Designing a minibinder against a bacterial acyl CoA binding protein

This site on a bacterial acyl CoA binding protein mixes exposed hydrophobic side chains with charged residues and open backbone groups. A binder has to cover the greasy parts without leaving the polar ones stripped of water and short of a partner. All structures and binding changes here are computational predictions, and none has been checked by measurement.

Target sequence: MSDSIENNQMELGQIQQDFEQACAKARQLPDVDPSDLLDLYALYKQAVVGDASGPRPGILDLRKQAKFDAWAAIKGMPVTEAMQSYTRRINELIEELYE

Starting binder, 94 residues: EPFDEDEFIRRVLAAAGLPDTPELRAAATAVAELYVMIELNRRDPERLARIREEFEREFEKKYGGQELFRALFRQTERLFKESGNVRAFWFNQD

Predicted structure:
């Protein structure tokens, strides 16, 4: 294996580990703003599931529809980018609690 | 304190003089979602008007009456104004 391939595999592994740690930290965050919750939901789904698929929830399920629309809005975002964006936002929110 | 959505919906149905059945709980939940969506998203009144019109049309089709919608919306509005928990409802994860 070339050094370039090994470095990419190590970087992906670190991105995934950081993402898993961020998910664990997210369980301890109090009172996150609603807009952040919807953005984090979308990033989490993109990171874990990938692109939004399936039928859009109907008008009588407005909360589910909003979650689906947020996820669909980032369709095409690479999984590693979704993981990194989620991790960055969780860490920012944690820092805001301690300042 | 966590938002107790089941209790909130029970109170809406009771205030509207309606029995606590799975179908009426679903109807009341949908109306509460509409109310909260309007309260949280006032920046685009034309979009909200279209959503409200589509919602009311589909609600009547599924649950059979504008009087049911109006009764649920009135009690939902009253109870949210008493409690102020629109954000807690919107993000409740049941």
């Amino acid at each position: 294996m070339s050094d370039s391939i090994e470095n990419n595999q190590m970087e992906l592994g670190q991105i995934q580990q950081d993402f898993e740690q961020a998910c664990a930290k997210a369980r301890q965050l109090p009172d996150v703003d609603p807009s952040d919750l919807l953005d984090l939901y979308a990033l989490y789904k993109q990171a874990v599931v990938g692109d939004a698929s399936g039928p859009r929830p109907g008008i009588l399920d407005l909360r589910k529809q909003a979650k689906f629309d947020a996820w669909a809005a980032i369709k095409g975002m690479p999984v590693t980018e979704a993981m990194q964006s989620y991790t960055r936002r969780i860490n920012e929110l944690i820092e805001e609690l301690y300042e | 304190e966590p938002f107790d959505e089941d209790e909130f919906i029970r109170r809406v149905l009771a205030a509207a003089g309606l029995p606590d059945t799975p179908e009426l709980r679903a109807a009341a939940t949908a109306v509460a979602e509409l109310y909260v969506m309007i309260e949280l998203n006032r920046r685009d009144p034309e979009r909200l008007a279209r959503i409200r019109e589509e919602f009311e049309r589909e609600f009547e089709k599924k649950y059979g009456g504008q009087e049911l919608f109006r009764a649920l919306f009135r009690q939902t509005e009253r109870l949210f104004k008493e409690s102020g928990n629109v954000r807690a409802f919107w993000f409740n994860q049941d």

At the outset, binder helices 2 and 3 surround target Ile59, Leu60 and Leu62, while helix 5 reaches target Pro34, Leu37 and Arg63. Every mutation is in the binder, and each variant is built on and compared with the current lead, initially the starting design.

Variant 1 changes glutamine 93 to phenylalanine, and predicted binding is essentially unchanged. A hydrogen bond to target Lys67 gives way to a glancing contact with target Tyr41, so that bond seems dispensable here.

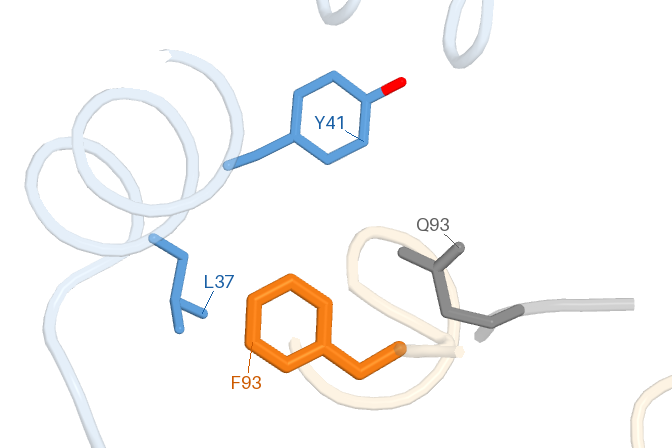
Glutamine 93 to phenylalanine, overlaid near target Leu37 and Tyr41, with the old side chain gray, the new orange and target residues blue. In every panel, a dashed line is a polar contact in that particular model; the description keeps to bonds found in a majority of the models.

Variant 2 combines glutamate 5 to methionine with arginine 87 to leucine, and predicted affinity falls. Glu5 forms a salt bridge with target Arg63, whereas Arg87 only brushes target Pro34. Losing the bridge may matter, but the variant has no reliable pose to inspect.

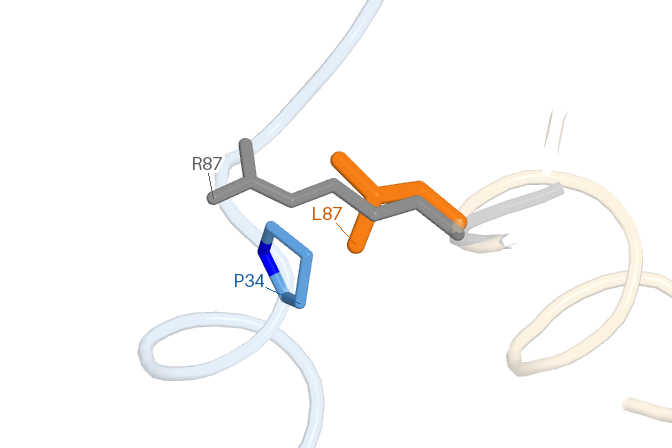
Arginine 87 to leucine, overlaid on the earlier pose beside target Pro34.

Variant 3, alanine 30 to serine, leaves predicted affinity about level. Serine keeps the contact with target Leu60 and adds a hydrogen bond to its backbone, perhaps only repaying the cost of dehydrating the hydroxyl.

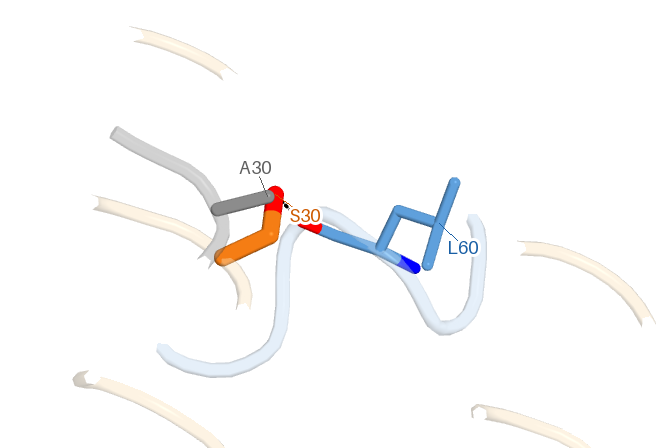
Alanine 30 to serine beside target Leu60.

With variant 4, phenylalanine 55 to glutamate, the modelled interaction gets much weaker. The ring nestles against target Ile59, Leu60 and Leu62. No dependable pose emerges for the variant, but a carboxylate presumably suits that hydrophobic cluster poorly.

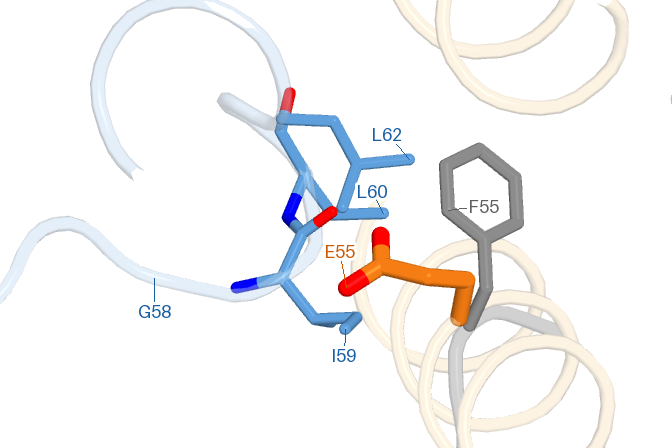
Phenylalanine 55 to glutamate, overlaid on the earlier pose by target Ile59, Leu60 and Leu62.

Variant 5 takes glutamate 33 to aspartate, tryptophan 90 to leucine and phenylalanine 91 to arginine. Predicted binding is improved, making this the current lead. Despite nearing the like charge of target Asp61, binder Asp33 keeps the salt bridge to target Arg63 and hydrogen bonds to the backbone of Arg63 as well as Leu62.

Where Trp90 lies against target Leu62 and Arg63, Leu90 contacts Pro34, Leu37, Leu38 and Arg63, and its backbone bonds to Lys67. Binder Arg91 retains the contact with target Leu37 and adds bonds to the backbone of Ala26 and Leu29. Binder Leu40 and Ile51 also join the interface. No single mutation can take the credit.

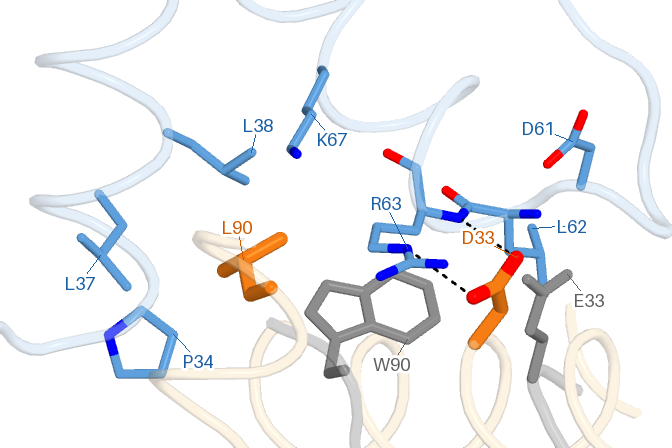
Glutamate 33 to aspartate and tryptophan 90 to leucine, with target Pro34, Leu37, Leu62 and Arg63.

Variant 6 brings glutamate 54 to leucine, glutamate 58 to leucine and phenylalanine 59 to methionine, and predicted affinity falls sharply. Met59 loses the ring's contact with target Leu60, binder positions 55 and 58 leave target Ile59, and binder Asp33 loses its bonds to the target backbone. Added hydrophobicity apparently cannot replace fit.

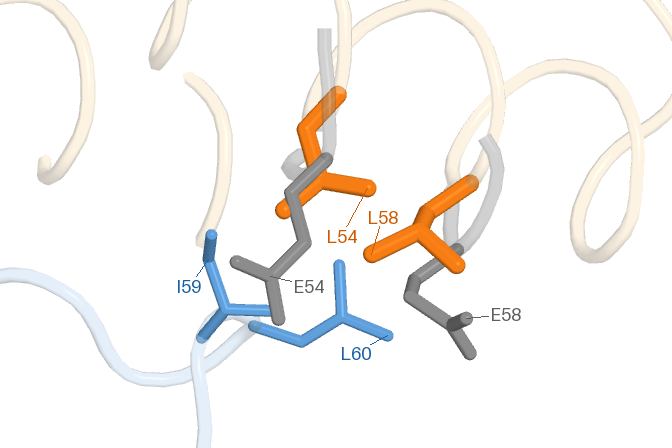
Glutamates 54 and 58 to leucine beside target Ile59 and Leu60.

In variant 7, phenylalanine 55 to tyrosine, phenylalanine 59 to tyrosine and leucine 90 to histidine greatly reduce predicted binding. Each puts a polar group where the lead touches target leucines. That is a plausible cause, though the complex cannot be modelled with confidence.

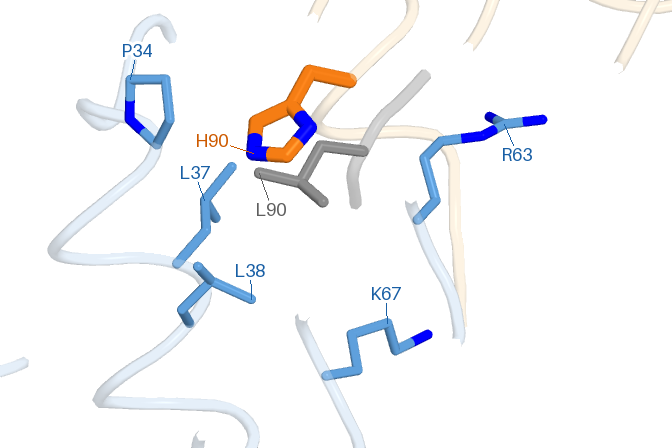
Leucine 90 to histidine near target Pro34, Leu37 and Leu38.

Variant 8 pairs glutamate 54 to alanine with asparagine 92 to serine. The modelled interaction gets stronger, and both carry forward. Ala54 still touches target Ile59. Position 92 gives up a backbone hydrogen bond to target Lys67 and merely grazes Arg63, but binder Gln93 settles against target Arg63 and Lys64, so a better-seated tail may contribute.

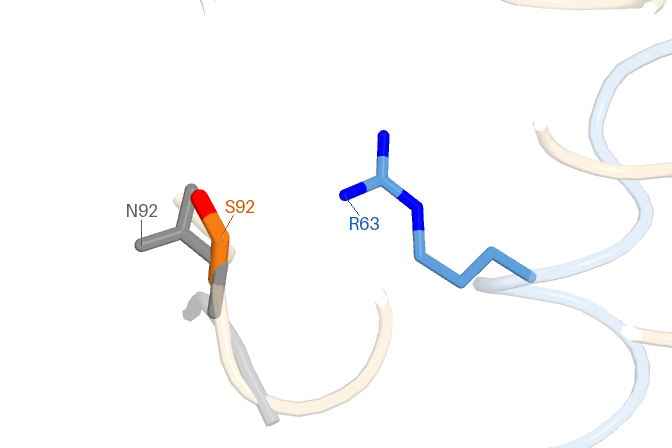
Asparagine 92 to serine beside target Arg63.

Variant 9 makes tyrosine 63 to isoleucine, arginine 87 to lysine and phenylalanine 89 to tyrosine, and predicted affinity falls. In the current lead, Arg87 bonds to the backbone of target Asp31 and forms a salt bridge with target Asp33. Lysine does neither here. Ile63 gains closer contact with target Leu60 and Tyr89 a hydrogen bond to target Arg63, evidently without net benefit.

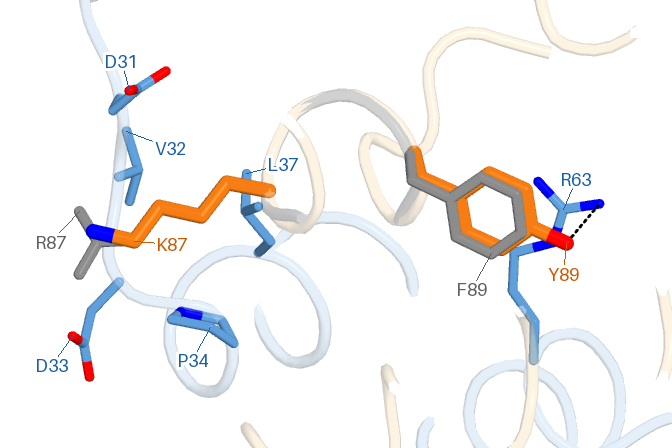
Arginine 87 to lysine and phenylalanine 89 to tyrosine, with target Asp31, Asp33 and Arg63.

Variant 10 is phenylalanine 89 to tyrosine alone, and predicted binding is reduced. The extra bond to target Arg63 appears again, while binder Met37 loses touch with target Ala66. Accommodating the hydroxyl may disturb nearby packing.

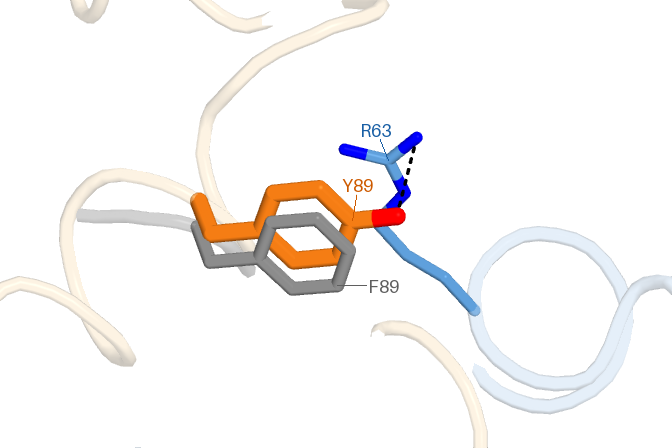
Phenylalanine 89 to tyrosine beside target Arg63.

For variant 11, phenylalanine 55 to valine plus arginine 91 to methionine, the modelled interaction gets weaker. Valine reaches target Ile59 but not Leu60 or Leu62. Methionine lies against target Leu37 and Tyr41 without arginine's bonds to the target backbone. Either loss could be responsible.

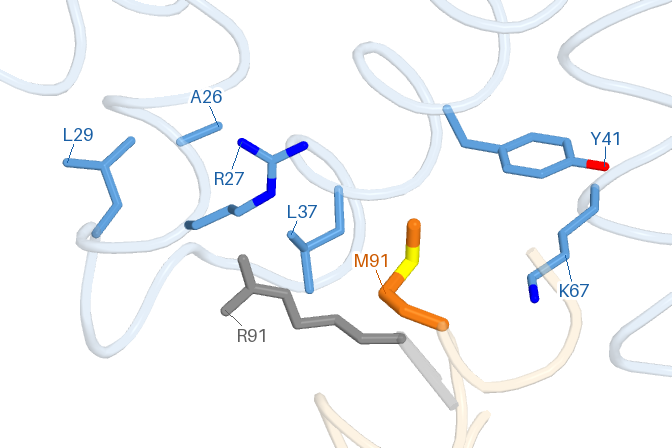
Arginine 91 to methionine among target Ala26, Leu29, Leu37 and Tyr41.

Variant 12 joins glutamate 7 to alanine, isoleucine 51 to valine and phenylalanine 89 to tyrosine, and predicted affinity falls steeply. Tyr89 behaves as before, position 7 has no stable target contact, and Val51 still meets target Leu62. The contacts do not explain the size of the drop.

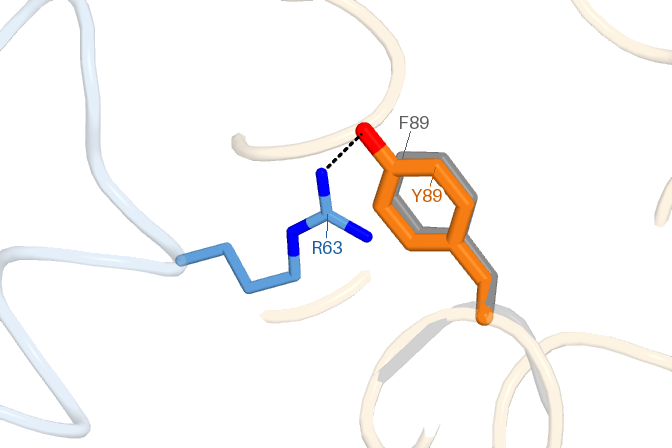
Phenylalanine 89 to tyrosine in this variant, with target Arg63.

Variant 13, alanine 54 to leucine, makes no real difference to predicted binding, so alanine stays. Both touch target Ile59. This tolerance hints that the trouble in variant 6 comes from its other mutations or their combination.

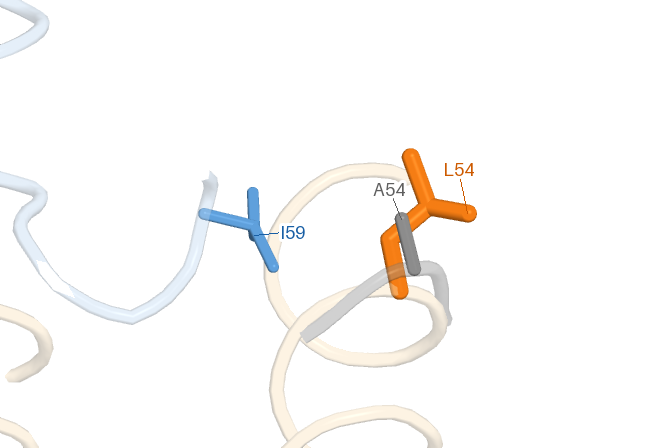
Alanine 54 to leucine beside target Ile59.

Variant 14 turns arginine 87 to tyrosine, which reduces predicted binding. The ring rests on target Asp31 and Pro34 but loses the Val32 contact, the bond to the Asp31 backbone and the salt bridge, which probably accounts for the decline.

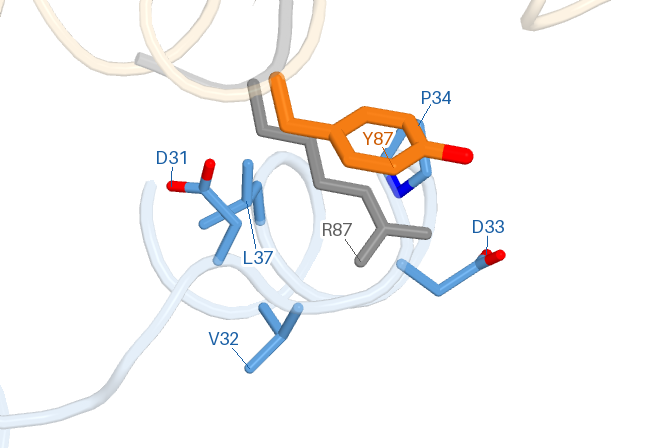
Arginine 87 to tyrosine near target Asp31, Val32 and Pro34.

Variant 15 couples aspartate 33 to glutamate with isoleucine 51 to leucine, and the modelled interaction gets far weaker. The longer acid keeps its salt bridge to target Arg63 but loses the bond to that residue's backbone. Leu51 gains target Ile59, while binder Leu40, Ala54 and Arg87 all lose contacts. Either mutation might be shifting how the binder sits.

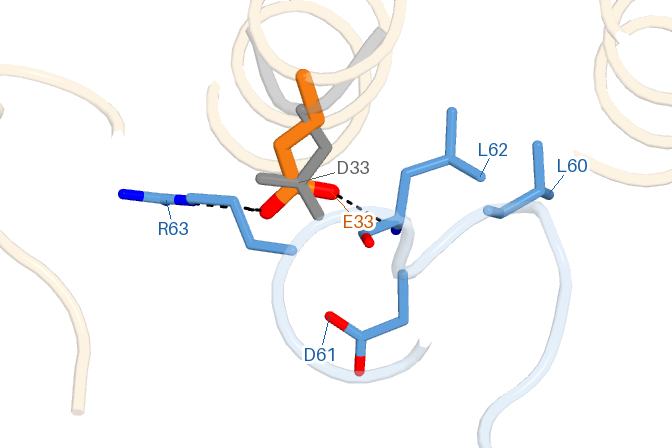
Aspartate 33 to glutamate beside target Asp61, Leu62 and Arg63.

With isoleucine 51 to valine, tyrosine 63 to isoleucine and arginine 87 to lysine, variant 16 has lower predicted affinity. Val51 and Ile63 touch target Leu62 and Leu60, and Lys87 pairs with target Asp31 and Asp33. However, binder positions 33 and 87 lose their bonds to the target backbone, which may outweigh the added salt bridge.

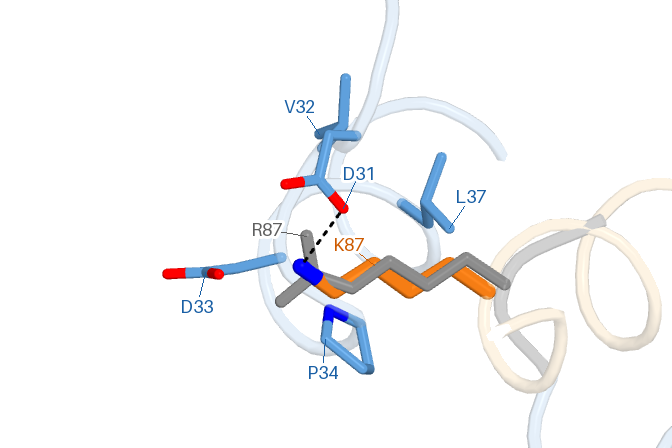
Arginine 87 to lysine near target Asp31 and Asp33.

Variant 17 changes arginine 87 to threonine. Predicted affinity rises, and it becomes the current lead. Threonine tucks against target Asp31, Val32 and Leu37 and hydrogen bonds to the Val32 backbone. The salt bridge to target Asp33 disappears, as do binder Arg91's bonds to the target backbone, suggesting that a compact hydrogen-bonding residue serves position 87 better than a charge.

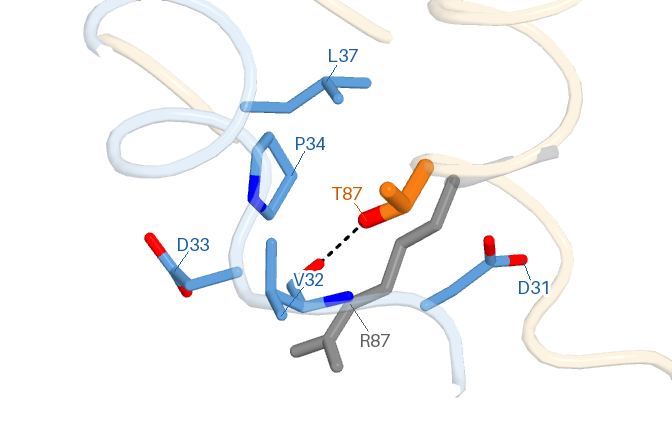
Arginine 87 to threonine near target Asp31, Val32 and Leu37.

Variant 18 combines arginine 42 to lysine with leucine 90 to aspartate, and predicted binding is greatly reduced. Position 42 makes no lasting target contact. Asp90 only skims target Pro34, Leu37 and Arg63, which leucine covers, and binder Asp33 loses its bonds to the target backbone. A charge on that hydrophobic patch is the likelier cause.

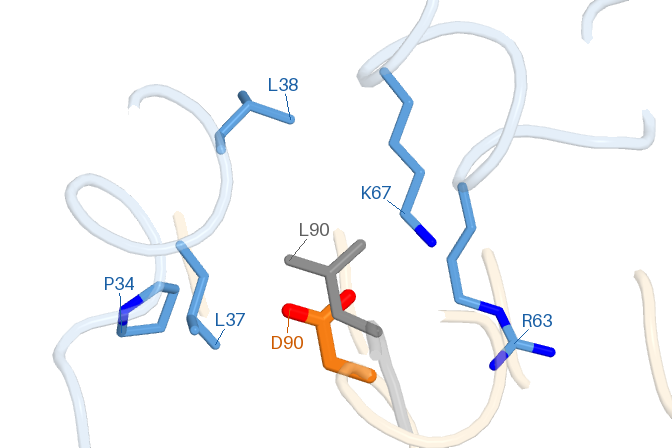
Leucine 90 to aspartate near target Pro34, Leu37, Leu38 and Arg63.

The best design overall is variant 17, with a confidently modelled interface and much stronger predicted binding than the start. It carries the new residues Asp33, Ala54, Thr87, Leu90, Arg91 and Ser92.

Final sequence: EPFDEDEFIRRVLAAAGLPDTPELRAAATAVADLYVMIELNRRDPERLARIREAFEREFEKKYGGQELFRALFRQTERLFKESGNVTAFLRSQD

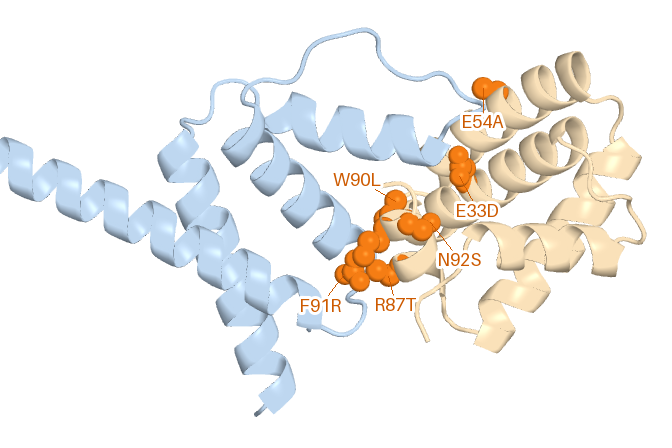
The final complex, with the target pale blue, the binder pale orange and side chains that differ from the start as orange spheres.

The predictions favor a binder that covers two hydrophobic patches. Binder Phe55, supported by Leu34, Met37 and Ile51, takes the target's Ile59, Leu60 and Leu62, while binder Leu90 and Leu40 take its Pro34, Leu37 and Leu38. Between the patches, they favor a short acid at binder position 33 that pairs with target Arg63 and bonds to the backbone there, alongside binder Glu5 and Phe89. At the edge, they favor a small hydroxyl side chain at binder position 87, with Arg91 meeting target Asp31. Binder position 54 accepts alanine or leucine. The things to avoid are acidic residues at 55 or 90, tyrosine at 87 or 89, probably a smaller side chain at 55, and new contacts that cost binder Asp33 its hold on the target backbone.